User: The target is a WecB/TagA/CpsF family glycosyltransferase.

Target sequence: MNSTPNRRRIEFLGCPLDLLSPQDIIEQAKLALVGGKRLRLEGLNVAKLVDARAAPCLMQALHQAEHIHIDGAGISLGLKVLGVEAPPRCAGIDLMGLLCEMAAATGASVYLLGARQEVVELTAERLLTRYPGLRIAGLRNGYFSSSEEADVIREVRDSQADMLFIGMSSPRKELLLQTHWSDLGVKVGMGVGGSFDVLSGQLPRAPRWVQRIAMEWLFRLLLEPRRLLWRYVYSNSIYLLLLAATRMGLTRRSKVRVQS

Starting nanobody, numbered sequentially along the chain: EVQLVESGGRLVRTGGSLRLSCAASGFTVSDYYMGWFRQAPGKEREVVAAIFPSSDAATHASFVKGRFTISRDNAKNTVYLQMNSLKPEDTAVYYCAASGRPGSISFRKYDYWGQGTQVTVSS

All structures and binding effects here come from a prediction model, not from experiments.

What does T59S+S104G do to the nanobody?

Model: Binder T59 in CDR2 hydrogen-bonds to the backbone of target I136, while S104 in CDR3 rests against target R140 and hydrogen-bonds to E155. The mutant is predicted to bind far worse, so the starting design remains the incumbent. No reliable binding position emerges. Losing the threonine methyl or the serine hydroxyl could be responsible.

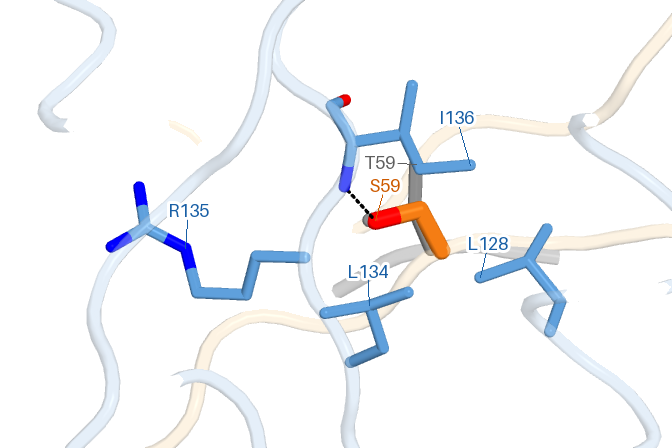
T59S is shown with the old side chain gray, the new one orange, and target L128, L134, R135 and I136 blue. Throughout, dashed lines are the polar contacts of just the one model drawn; some don't hold up in repeat predictions, and the text doesn't count them.

User: What about Y33W+F52L?

Model: Binder Y33 in CDR1 hydrogen-bonds to target E121, and F52 in CDR2 lies against target A124, E125, L128 and L139. Predicted affinity is lower, and the mutant's placement is uncertain. Tryptophan may fail to replace the tyrosine hydroxyl's bond, though the two substitutions cannot be judged separately.

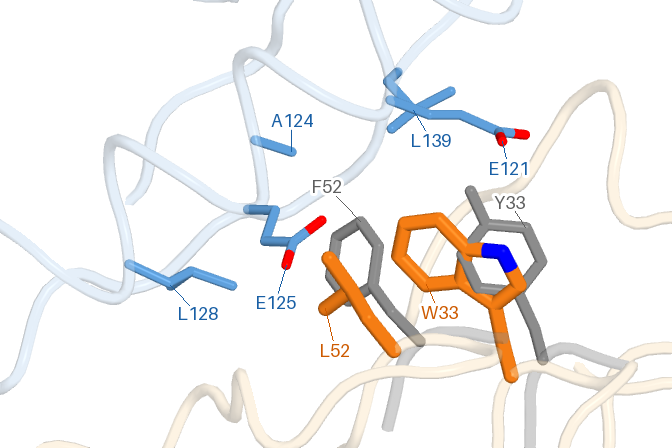
Y33W+F52L is shown with target E121, A124, E125, L128 and L139.

User: And Y33F+P53L?

Model: Binder Y33 bonds to target E121, while P53 in CDR2 only grazes target E125. This pair is predicted to bind much worse, with no dependable pose. Phenylalanine lacks the hydroxyl, and replacing proline may also loosen CDR2.

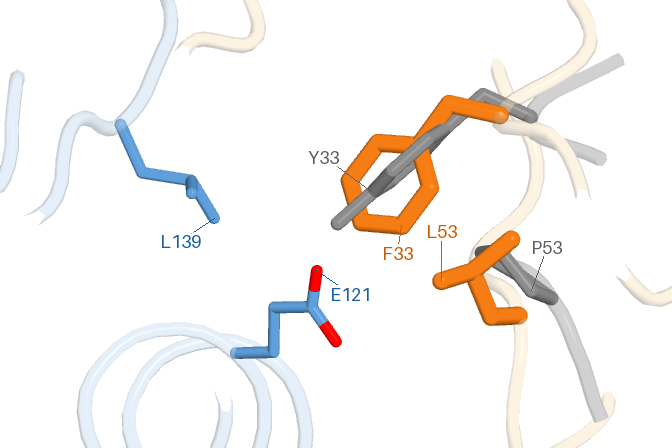
Y33F+P53L appears beside target E121 and L139.

User: How does F107G+R108L fare?

Model: In CDR3, F107 covers target I136, A137 and G138 and pairs its backbone with A137. Binder R108 lies against target S159 and Q160, hydrogen-bonding to Q160 and the D158 backbone. Predicted affinity is far lower, and the complex is poorly defined. Glycine probably sacrifices packing and loop stiffness, while leucine's side chain cannot donate hydrogen bonds.

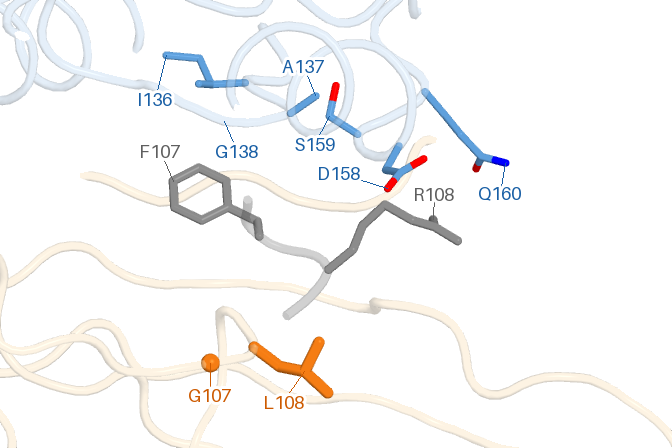
F107G+R108L is overlaid on the incumbent's pose, with target I136 to G138 and D158 to Q160.

User: What happens with Y33F+S106N?

Model: Binder Y33 has its bond to target E121, and S106 in CDR3 brushes target A137, G138 and S159. The mutant is predicted to bind worse. F33 only skims target E121 and L139, and N106 hardly reaches target E155. The missing hydroxyl is a plausible cause, consistent with the earlier Y33 mutants, though none isolates it.

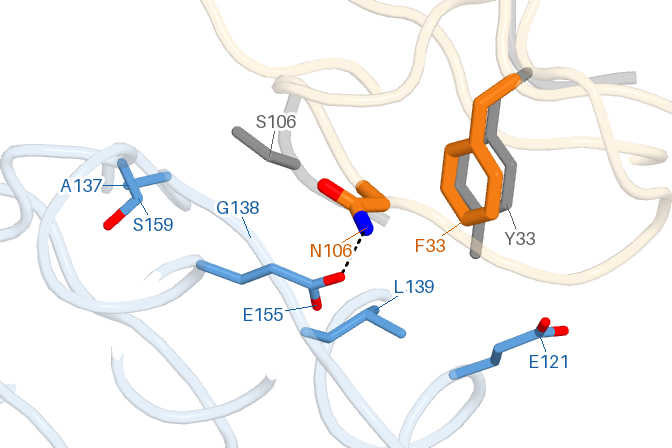
Y33F+S106N is shown with target E121, A137, G138, L139, E155 and S159.

User: What about S55G+D56N+A57V?

Model: In CDR2, S55 lightly touches target E125, D56 has no lasting contact, and A57 sits against target E125. Predicted affinity is lower than the incumbent's. V57 reaches both target E125 and L128, while G55 and N56 hold no contact. The contacts do not readily explain the loss; glycine may make the loop too flexible.

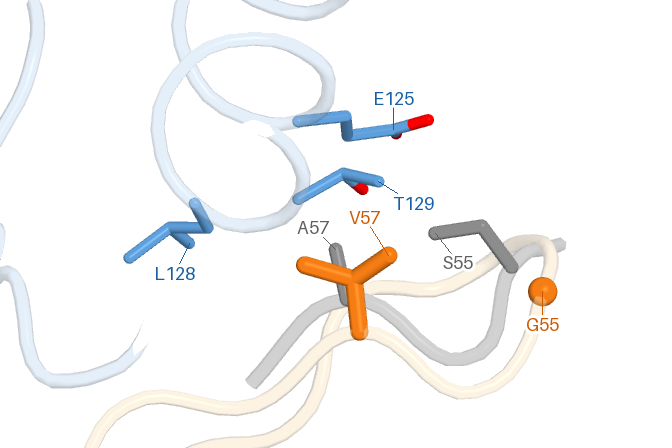
S55G and A57V appear with target E125, L128 and T129.

User: And F52P+G103D?

Model: Binder F52 covers target A124, E125, L128 and L139, and the backbone of G103 in CDR3 hydrogen-bonds to target N141. The mutant is predicted to bind far worse and cannot be placed with confidence. Proline may distort CDR2, and aspartate may crowd a close backbone approach.

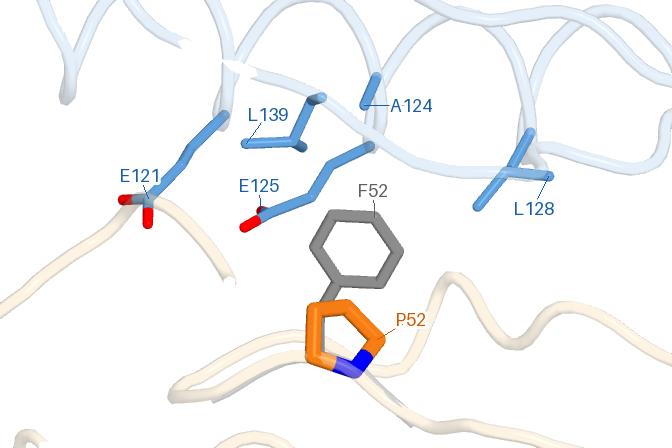
F52P is overlaid on the incumbent's pose, with target E121, A124, E125, L128 and L139.

User: What does F52L+S54R+S106N do?

Model: Binder F52 lies on that same, mostly helical patch, S54 has no stable contact, and S106 grazes target A137, G138 and S159. This mutant is predicted to bind better and becomes the incumbent. L52 keeps target A124, E125 and L128 but gives up L139, N106 settles against target S159, and R54 finds no steady partner. Binder S55 and A57 gain packing against target E125 and L128, respectively. The smaller leucine may let CDR2 sit closer to the helix, but no single substitution can take the credit.

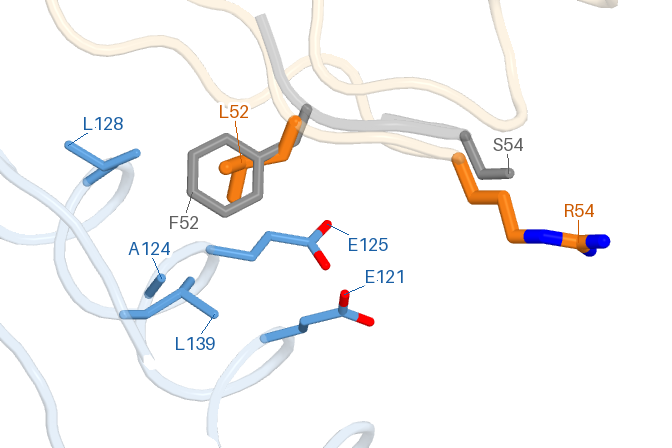
F52L and S54R are shown with target E121, A124, E125, L128 and L139.

User: How about A58G+T59P+G103A on that incumbent?

Model: Binder A58 brushes target L128, T59 bonds to the target I136 backbone, and G103 bonds through its backbone to target N141. Predicted affinity is much lower, with no trustworthy pose. Proline removes the threonine hydroxyl and the backbone amide hydrogen, and even alanine may be too large at binder position 103.

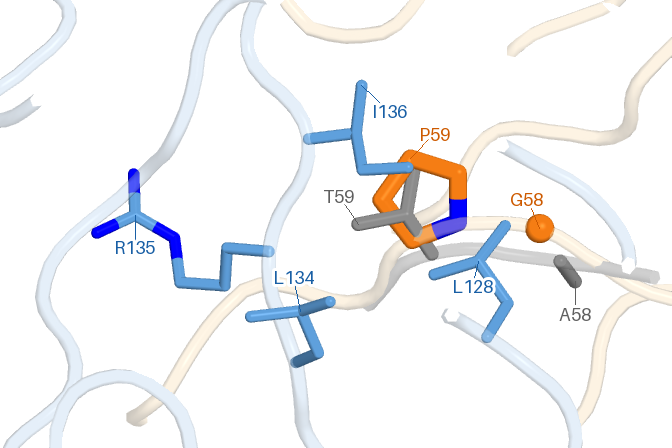
A58G and T59P are overlaid on the incumbent's pose, with target L128, L134, R135 and I136.

User: What about K109S+Y110F?

Model: In CDR3, K109 forms a salt bridge with target D158, and Y110 has no persistent contact. Predicted affinity is higher, so both substitutions carry forward. Neither new residue steadily touches the target. The salt bridge appears dispensable here, but the contacts do not explain the gain.

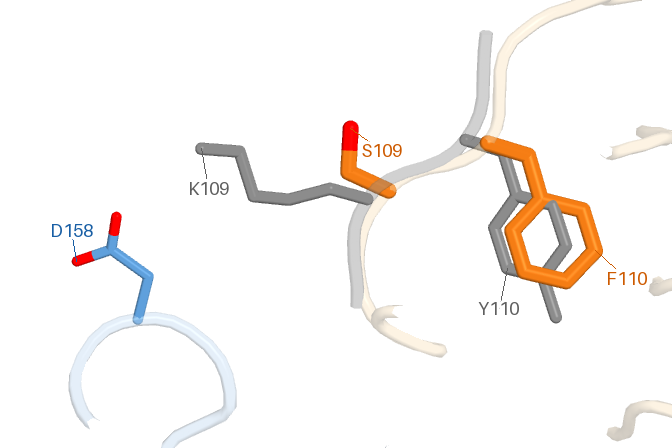
K109S+Y110F appears with target D158.

User: And G100K+I105M?

Model: In CDR3, G100 has no regular partner, while I105 rests on target L139 and pairs backbones with it. The mutant is predicted to bind better and takes over as incumbent. K100 makes no stable contact, and M105 now packs and pairs backbones with target A137. Binder G103 trades its bonds to target N141 for one to Y111, and binder S104 leaves target R140. Binder Y33 and R101 gain packing on target E121 and Q117, respectively. CDR3 seems to shift along the target strand into a better fit, which either substitution could drive.

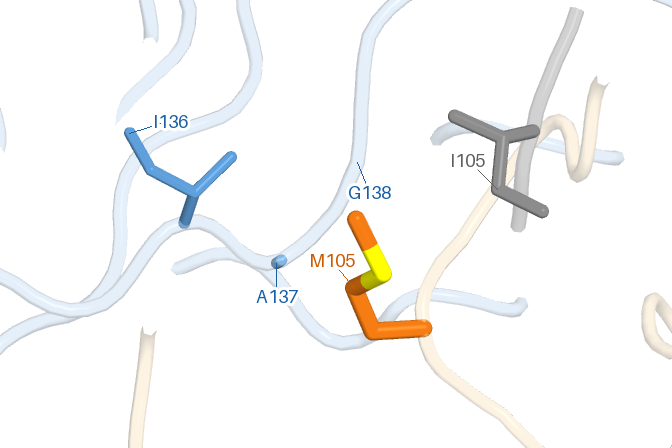
I105M is shown with the previous binder overlaid on the new pose, beside target I136, A137 and G138.

User: What happens with L52N+G103F+N106Y?

Model: Binder L52 contacts target A124, E125 and L128. G103 uses its backbone to bond to target Y111 and L139, and binder N106 bonds to the target D158 backbone. This combination is predicted to bind far worse, and its position is unresolved. Polar asparagine probably suits the helical patch poorly, and two aromatic rings may crowd CDR3.

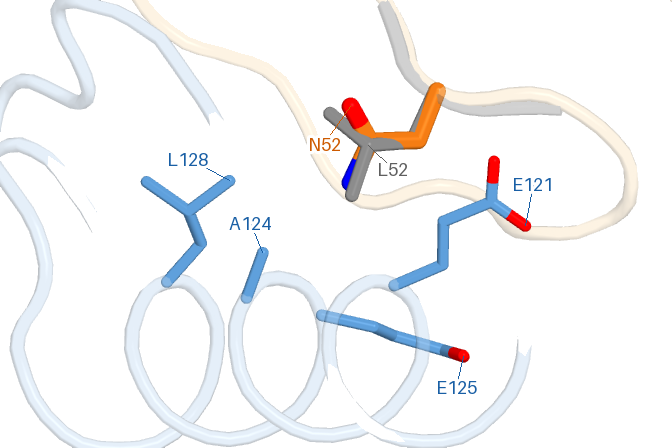
L52N is overlaid on the incumbent's pose, with target E121, A124, E125 and L128.

User: How does T59W+G103F fare?

Model: Binder T59 bonds to the target I136 backbone, and binder G103 to target Y111 and L139. Predicted affinity is far lower, with no convincing complex. Both sites approach the target backbone closely and probably lack room for large rings.

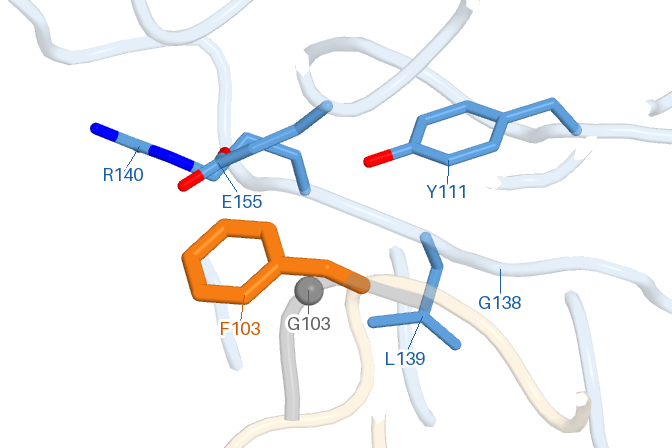
G103F is shown with target Y111, G138, L139, R140 and E155.

User: What about Y33V+S55D?

Model: Binder Y33 and S55 lie against and hydrogen-bond to target E121 and E125, respectively. The mutant is predicted to bind much worse and has no reliable placement. Valine cannot supply tyrosine's bond, and aspartate is likely repelled by the glutamates.

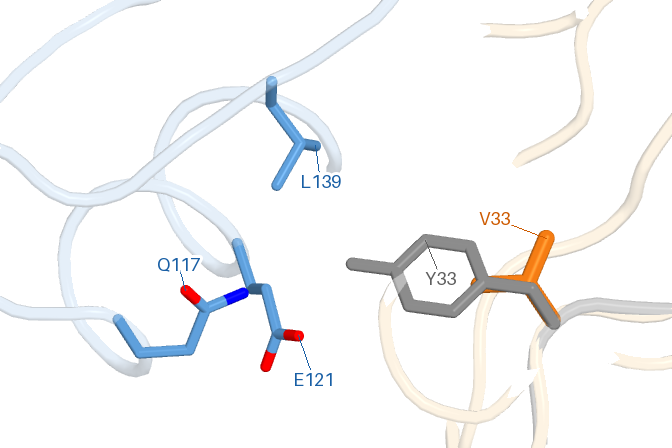
Y33V is overlaid on the incumbent's pose, with target Q117, E121 and L139.

User: Which design is best overall, and what does this target want?

Model: The incumbent, carrying F52L+S54R+G100K+I105M+S106N+K109S+Y110F, is predicted to bind far better than the start, with a confidently modelled interface.

Its sequence: EVQLVESGGRLVRTGGSLRLSCAASGFTVSDYYMGWFRQAPGKEREVVAAILPRSDAATHASFVKGRFTISRDNAKNTVYLQMNSLKPEDTAVYYCAASKRPGSMNFRSFDYWGQGTQVTVSS

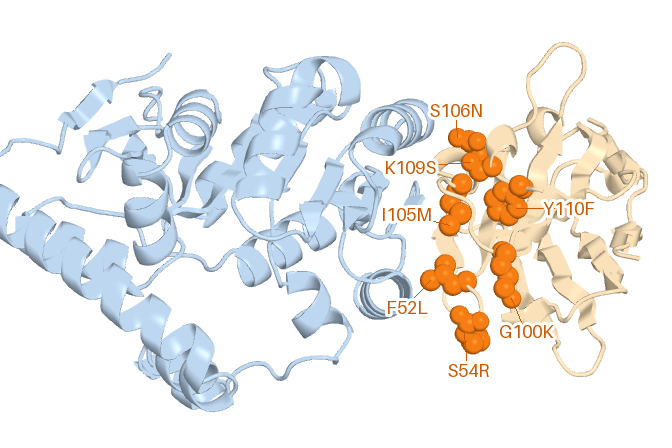
The whole complex shows the target pale blue and the binder pale orange, with substituted side chains as orange spheres.

The predictions favor a binder that grips two neighboring surfaces. On the target helix bearing E121, A124, E125 and L128, they favor compact nonpolar side chains at binder L52 and A57, plus partners for the glutamates. Binder Y33 hydrogen-bonds to target E121, R54 forms a salt bridge with it in the final model, and S55 bonds to target E125.

Along the target stretch from I136 to L139, they favor close hydrogen bonding to the backbone: threonine at binder position 59, glycine at 103, and a hydrophobic residue such as methionine at 105. Small polar binder residues S104 and N106 meet target S159 and D158.

The predictions disfavor mutants that lose the Y33 hydroxyl, replace T59, add a side chain at G103, introduce proline into CDR2, put an acid at binder position 55, or strip F107 and R108 together. Every mutant combines substitutions, so these preferences for individual positions remain inferences.